Mutations in a minibinder against a bacterial HIT domain-containing protein

A tryptophan near the target's amino terminus marked one side of the binding site, next to a β-strand and a partly hydrophobic helix face. The target was a bacterial HIT domain-containing protein, and the binder was a 71-residue minibinder. All structures, and all judgments of whether a mutation strengthened, weakened or preserved binding, were computed rather than measured.

Target sequence: MQQLWSPWRSAYIQSADERNAEGCFLCACAAATEDTPDNLVVARFPSTIVVMNRFPYNAGHLLVAPKEHHGDLATLGTAQAHELIGAVQTSLRVIEHVMRPHGCNVGANLGRGAGAGVPDHLHIHAVPRWNGDTNFMPVLADVKVVSDDLVGQWQRFRDAFAELRGEA

Starting binder sequence: NDDNEAELRVRRFKDEDGEKQVILLITYSMKLVDFFPELFLEAYKEAEKFAAAGGEWDDENNEPIIYKIFN

The predicted pose of the binder on its target:
């Protein structure tokens, strides 16, 4: 029970809010004029971006977010919400195409903590899964695979998004 | 074998700052990717129910909902 939440919580904390004291990383990605290995944007939709997580729990961890800074899914317009969910589905197909995992964990924090300051930028995590709960995958991903081939993996995801969306 | 199953989980808790958080999680086989919009909507409905329910906000007792696809 708690094992399923611990990896998820850690990935969420590290990817969404790390060093965001004065700015939002996802807003900066949305505003960028180019998709580069530095910003790790792998796809853009009219109102949605898909970004590789620089500090993934598992290799192939994607973040899918509205371009606009919304803290709660309920604040999206209907078209934005439909596009966001469709972009997640496309991202899952891209993950399958690129990595062929057994399955995927998809998660979101729905942002009910609107007590103080600017709410966190809403995003949906898509995380590839092999054997689910084995510690072997985090050890391999933590040591070499993610750090040494980040640019290559970024390019593979970009190519796959273009292919699956009919833009290749 | 989980080729035709998805697990839908919802949890609510207070974070380190005491702020209420509601999360949803869908664990599934890649063979179910075509059903993702439906699975997400079901998970979102469960998260809304859980956020509105009474009780303590460090509740880990929500059982997973097993969503099975049959042909």
């Amino acid at each position: 029970m708690q094992q399923l939440w611990s990896p998820w919580r850690s990935a969420y904390i590290q990817s969404a809010d790390e060093r965001n004291a004065e700015g939002c990383f996802l807003c900066a990605c949305a505003a960028a004029t180019e998709d580069t290995p530095d910003n790790l944007v792998v796809a853009r939709f009219p109102s949605t971006i898909v970004v590789m997580n620089r500090f993934p729990y598992n290799a192939g961890h994607l973040l899918v977010a509205p371009k606009e800074h919304h803290g709660d899914l309920a604040t999206l317009g209907t078209a934005q919400a439909h596009e966001l969910i469709g972009a997640v589905q496309t991202s899952l197909r891209v993950i399958e195409h690129v990595m062929r995992p057994h399955g995927c964990n998809v998660g979101a924090n729905l942002g009910r903590g609107a007590g103080a300051g600017v709410p966190d930028h809403l995003h949906i995590h898509a995380v590839p899964r092999w054997n689910g709960d084995t510690n072997f995958m985090p050890v391999l991903a933590d040591v070499k695979v993610v750090s040494d081939d980040l640019v290559g993996q970024w390019q593979r995801f970009r190519d796959a998004f273009a292919e699956l969306r009919g833009e290749a | 074998n989980d080729d035709n199953e998805a697990e839908l989980r919802v949890r609510r808790f207070k974070d380190e700052d005491g702020e209420k958080q509601v999360i949803l999680l869908i664990t599934y086989s890649m063979k179910l990717v075509d059903f993702f919009p439906e699975l997400f909507l079901e998970a979102y409905k469960e998260a809304e129910k859980f956020a509105a329910a009474g009780g303590e906000w460090d509740d880990e007792n929500n059982e997973p909902i097993i969503y099975k696809i049959f042909n």

In the starting model, the binder's second strand paired with the target strand running from Cys104 to Leu110. The binder's first helix lay against target Leu73, Ile85, Gln89, Leu92 and Arg93. Each design added one mutation to the parent sequence, meaning the best sequence up to that point, and was compared with it.

Design 1. Binder glutamate 16, a loop residue with no lasting target contact, was mutated to phenylalanine. Predicted affinity decreased sharply. The binder could no longer be placed reliably on the target, so no contacts were available to explain the loss. An aromatic ring may have suited this loop poorly.

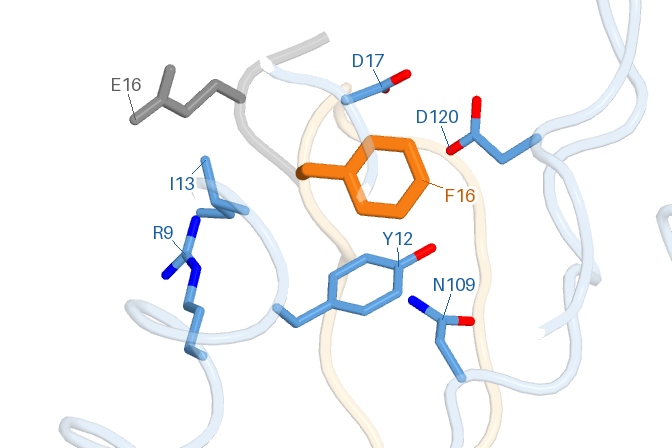
Glutamate 16 to phenylalanine, overlaid on the parent pose, with the old side chain gray, the new one orange and target residues including Arg9, Tyr12 and Ile13 blue. Throughout, dashed lines are the polar contacts of just the one model drawn; the description keeps to bonds found in a majority of the models.

Design 2. The mutation was phenylalanine 40 to lysine, in the binder's first helix, where the ring had rested against target Leu73, Ile85 and Ile124. The design was far inferior by the score, and no dependable bound arrangement emerged. Burying a charged amine among these aliphatic side chains was probably too costly.

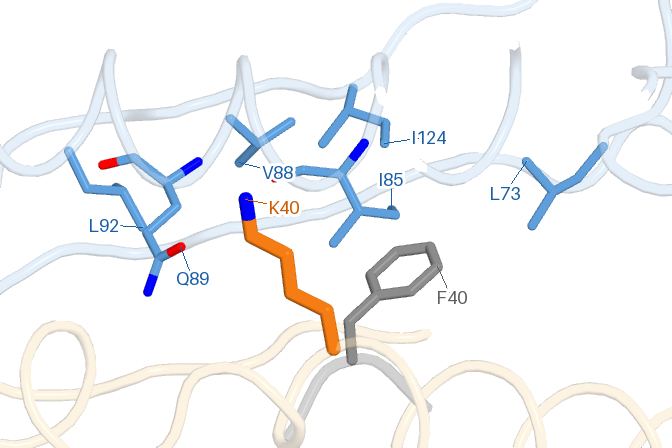
Phenylalanine 40 to lysine, overlaid on the parent pose, with target Leu73, Ile85 and Ile124.

Design 3. In the same helix, valine 33 was changed to isoleucine. The valine had touched target Leu92 and Arg93 and made a backbone hydrogen bond to target Gln89. Predicted affinity increased, and this design became the parent sequence. Ile33 kept the same partners, although binder Tyr28 and Met30 lost their packing with target Leu92, and binder Leu25 with target Asn105. The extra carbon may have filled the space against the target helix more completely.

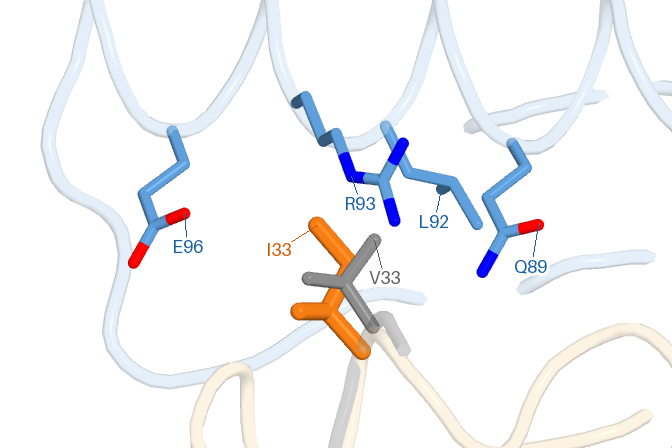
Valine 33 to isoleucine, with target Gln89, Leu92, Arg93 and Glu96.

Design 4. Arginine 11, on the binder's first strand and without a regular target partner, was mutated to histidine. By the score, the result was inferior. His11 found no partner either. Binder Val22 and Tyr28 gained packing, while binder Gln21 and Leu24 lost some along the target strand, so the effect was presumably indirect.

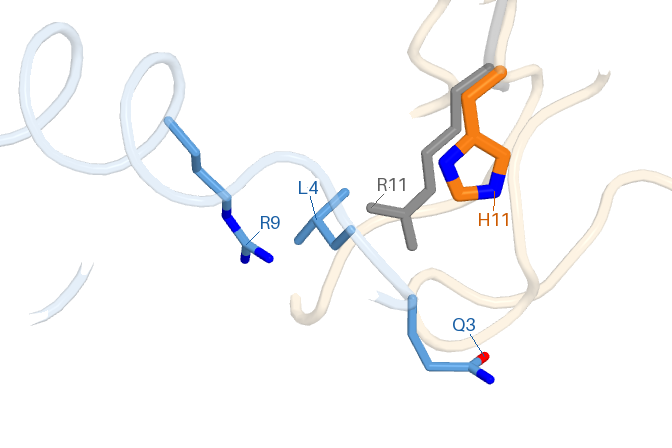
Arginine 11 to histidine, with target Gln3, Leu4 and Arg9.

Design 5. Glutamate 48 of the binder's first helix, which had formed a salt bridge with target Arg112, was shortened to aspartate. Predicted affinity decreased. The salt bridge survived, and binder Ile33 gained contact with target Glu96, so the contacts offered no clear cause. The shorter acid may have reached the arginine with poorer geometry.

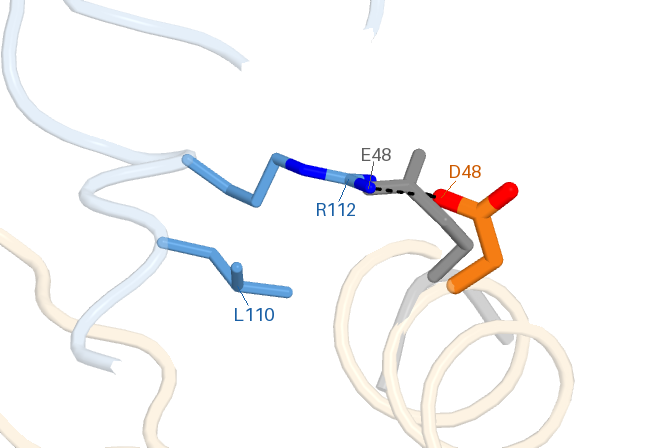
Glutamate 48 to aspartate, with target Leu110 and Arg112.

Design 6. On the binder's pairing strand, threonine 27 was mutated to histidine. The threonine had hydrogen-bonded to target Asn105 and leaned on target Arg129. This design proved inferior by the score. His27 retained the hydrogen bond but not the Arg129 contact, and binder Leu24 came away from target Gly107. A compact, β-branched residue probably fitted this strand position better than a ring.

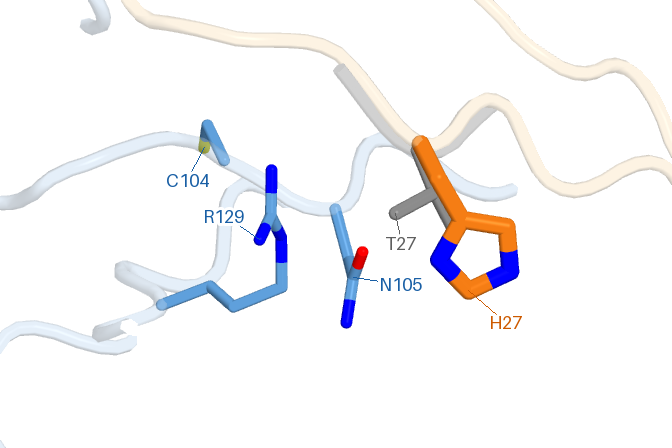
Threonine 27 to histidine, with target Cys104, Asn105 and Arg129.

Design 7. Methionine 30, in the binder loop after the pairing strand, was changed to tryptophan. It had nestled against target Glu96 and Pro101 through Cys104, sharing a main-chain hydrogen bond with target His102. A large decrease in predicted affinity followed. Trp30 touched the same residues plus target Leu92 and bonded to the backbone of target Pro101 and His102, but the original main-chain pairing was gone. Binder Leu24 also lost packing with target Gly107 and Ala108. The bulky indole may have shifted the loop and strand despite its added contacts.

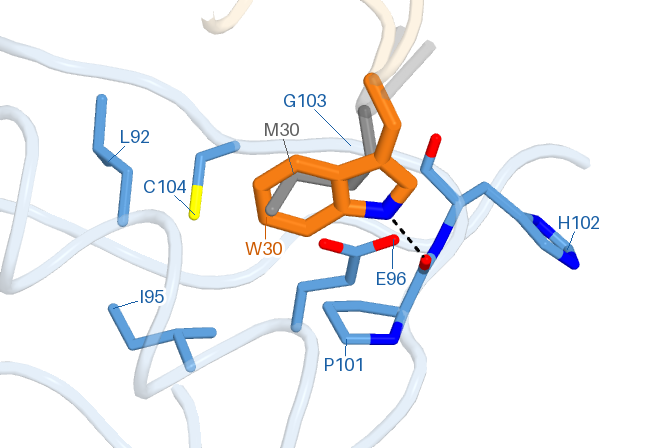
Methionine 30 to tryptophan, with target Leu92, Glu96 and Pro101 through Cys104.

Design 8. Binder methionine 30, with those same contacts around target His102, was mutated to phenylalanine. Predicted affinity decreased. Phe30 reached only target Glu96 and Gly103 and lacked the main-chain bond to His102. Both aromatic replacements had lost that bond, suggesting that a flexible, unbranched side chain let the loop backbone settle against the target.

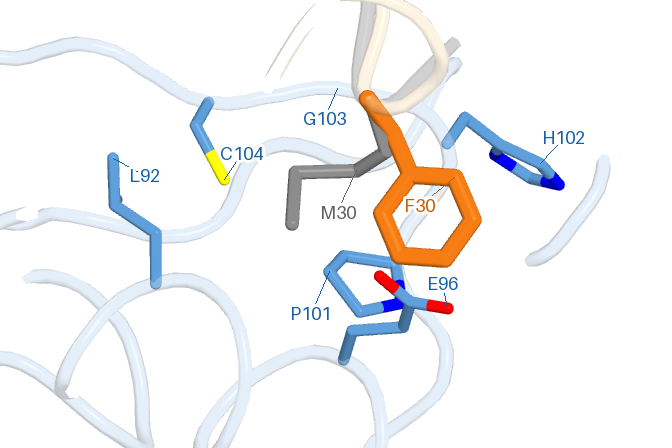
Methionine 30 to phenylalanine, with target Glu96, His102 and Gly103.

Design 9. Leucine 25, on the binder's pairing strand, had only grazed target Asn105, Val106 and Gly107 and was changed to methionine. The design came out inferior by the score. Met25 packed against target Pro7, Trp8 and Asn105, while binder Gln21 lost its packing with target Asn109. The longer reach may have come at the expense of fit elsewhere along the strand.

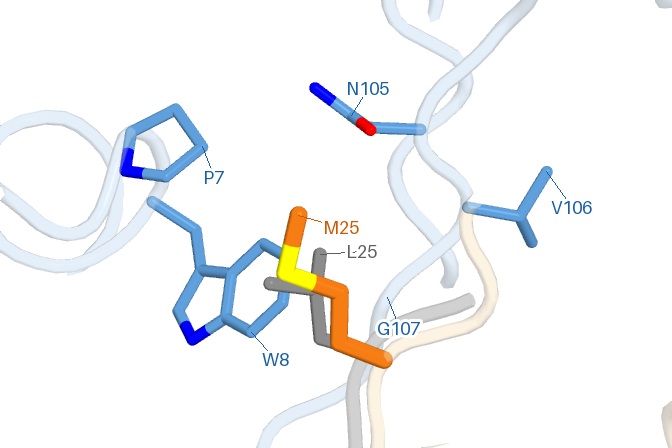
Leucine 25 to methionine, with target Pro7, Trp8 and Asn105.

Design 10. The same lightly engaged binder residue, leucine 25, was mutated to phenylalanine. Predicted affinity decreased here too. The ring met target Trp8, but packing was lost between binder Gln21 and target Asn109, and between binder Leu24 and target Gly107. As with methionine, reaching toward the tryptophan seemed to disturb the neighboring strand contacts.

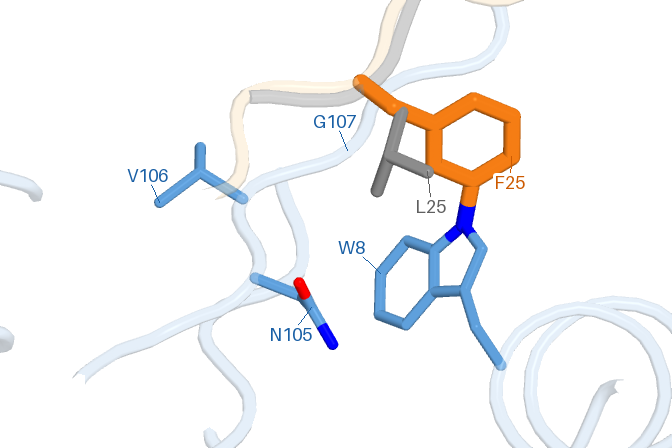
Leucine 25 to phenylalanine, with target Trp8 and Asn105 through Gly107.

Design 11. In the binder's first helix, alanine 51, which had just brushed target Arg112, was changed to methionine. The score placed this design below its parent. Met51 made no persistent target contact. Binder Glu60 gained a salt bridge with target Arg9, but binder Pro37 and Leu24 lost packing with target Ile85 and Gly107, respectively. The added bulk may have nudged the binder without supplying a contact of its own.

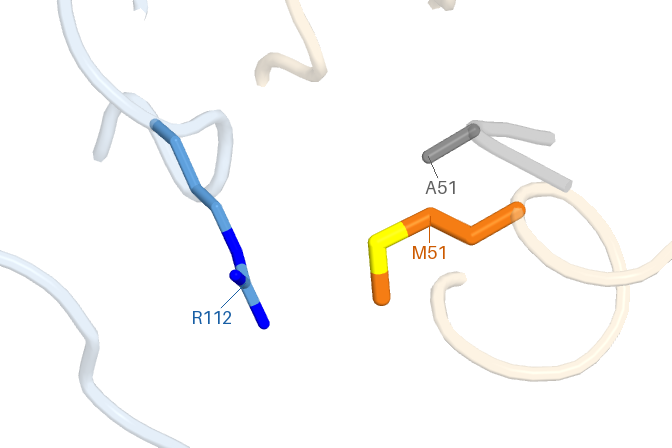
Alanine 51 to methionine, with target Arg112.

Design 12. Binder isoleucine 26, whose backbone had paired with that of target Val106, was mutated to leucine. Predicted affinity decreased. The hydrogen bond remained, but packing along the strand was rearranged, with gains at binder Val22 and Leu25 and losses at binder Gln21 and Leu24. Removing β-branching, which favors an extended backbone, was a plausible cause.

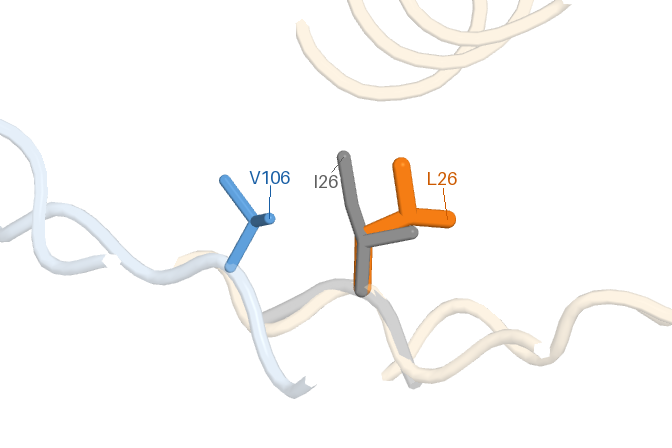
Isoleucine 26 to leucine, with target Val106.

Design 13. The mutation was aspartate 15 to tyrosine, on the binder's first strand, where the acid had no sustained contact with the target. The design was markedly inferior by the score. Tyr15 also stayed clear of the target, and binder Val22, Leu25 and Tyr28 actually gained packing. The contacts did not account for this result.

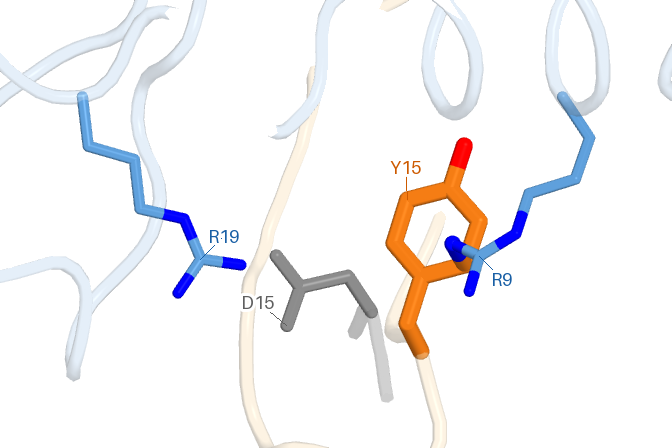
Aspartate 15 to tyrosine, with target Arg9 and Arg19.

Design 14. Tyrosine 28, on the binder's pairing strand, was mutated to methionine. It had lain against target Cys104 and shared a backbone hydrogen bond with it. Predicted affinity increased, and Met28 joined Ile33 in the parent sequence. The methionine kept the hydrogen bond and packed against target Leu92 instead. Binder Lys20 lost its backbone bond to target Gly113, and binder Leu24 its contact with target Gly107. Tyr28 had also reached Leu92 in several inferior designs, so the benefit probably lay in how easily the flexible side chain fitted there.

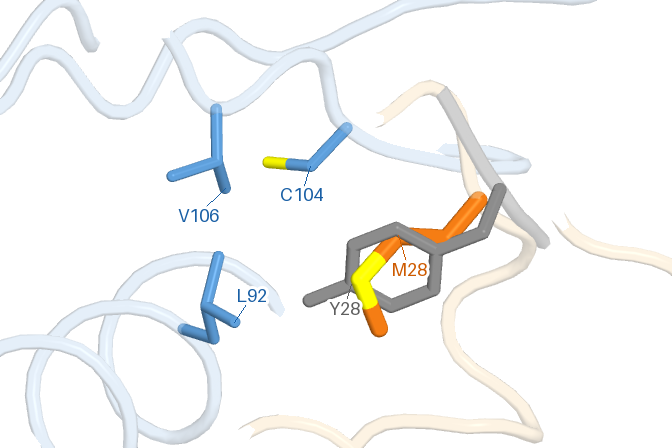
Tyrosine 28 to methionine, with target Leu92, Cys104 and Val106.

Design 15. Aspartate 58, in a binder loop away from the target, was changed to threonine. Predicted affinity was essentially unchanged, and the parent sequence was retained. Thr58 likewise made no contact, and binder Met30 lost its packing with target His102 at no evident cost. Distance from the interface probably explained the tolerance.

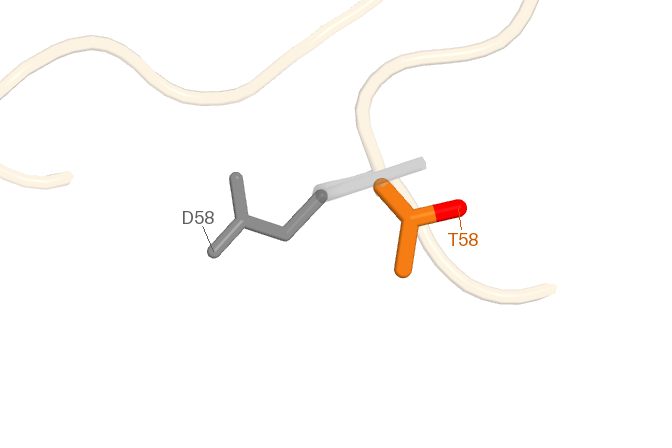
Aspartate 58 to threonine, with no target residue near enough to be drawn.

Design 16. Lysine 20, early in the binder's pairing strand, had skimmed target Gly111, Arg112 and Gly113 and was mutated to methionine. This design was inferior by the score. Met20 made only glancing contact with Gly111 and Arg112. That small difference explained little, though a charged residue may have been better suited to the rim of the interface.

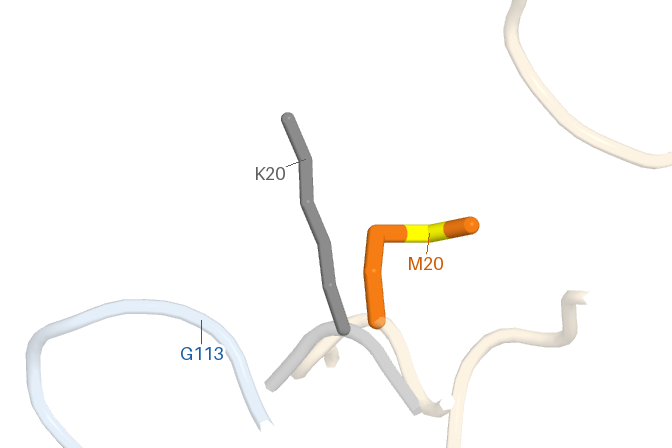
Lysine 20 to methionine, with target Gly113.

Design 17. Binder phenylalanine 40, seated against target Leu73, Ile85 and Ile124, was changed to tryptophan. The design was about level with its parent by the score, and the mutation was not carried forward. Trp40 kept those contacts and added target Ala108, while binder Lys20 regained its backbone bond to target Gly113. However, binder Leu24 lost packing with Ala108, and binder Met30 with target His102. The patch apparently accepted either aromatic ring, with gains and losses offsetting each other.

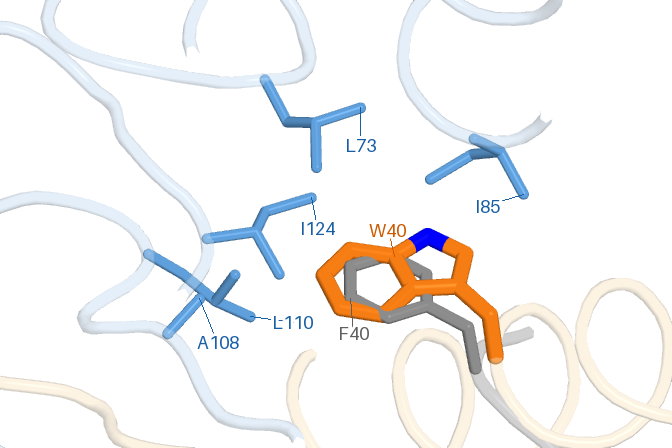
Phenylalanine 40 to tryptophan, with target Leu73, Ile85, Ala108 and Ile124.

The best overall was design 14, which combined valine 33 to isoleucine with tyrosine 28 to methionine. It was far superior to the starting sequence by the score, and its interface was predicted with confidence.

Final binder sequence: NDDNEAELRVRRFKDEDGEKQVILLITMSMKLIDFFPELFLEAYKEAEKFAAAGGEWDDENNEPIIYKIFN

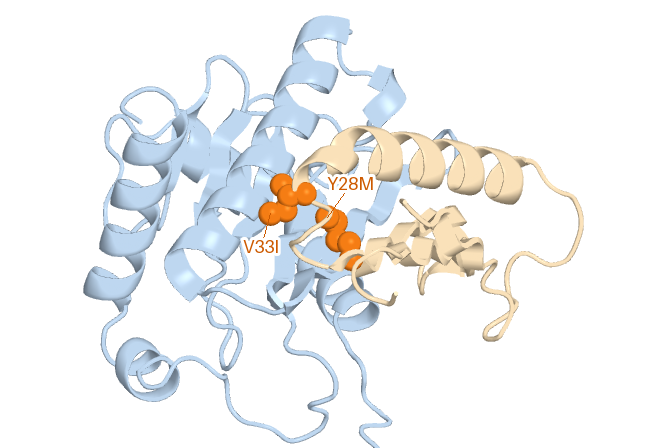
The whole final complex, with the target pale blue, the binder pale orange and the mutated binder side chains, Met28 and Ile33, as orange spheres.

Against this target, the predictions favored a binder that extended the β-sheet, with the backbones of binder Val22, Leu24, Ile26, Met28 and Met30 bonded to target Leu110, Ala108, Val106, Cys104 and His102, respectively. Binder Gln21 and Thr27 added hydrogen bonds to target Asn109 and Asn105. Among the binder residues tried, the preferred ones were leucine at 25, β-branched residues at 26 and 27, flexible methionines at 28 and 30, and isoleucine at 33.

The favored models also covered the target's hydrophobic surface with binder Phe36, Pro37, Tyr44 and an aromatic ring at 40, and paired binder Asp34 with target Arg93, although of these positions only 40 was varied. On the binder, the predictions disfavored lysine at 40, rings at 25, 27 and 30, a shorter acid at 48, and methionine or aromatic replacements at the peripheral positions 11, 15, 16, 20 and 51. Added contacts alone did not ensure higher predicted affinity. Both gains came from nonaromatic, hydrophobic side chains that lay against target Leu92 while keeping their own backbone hydrogen bonds.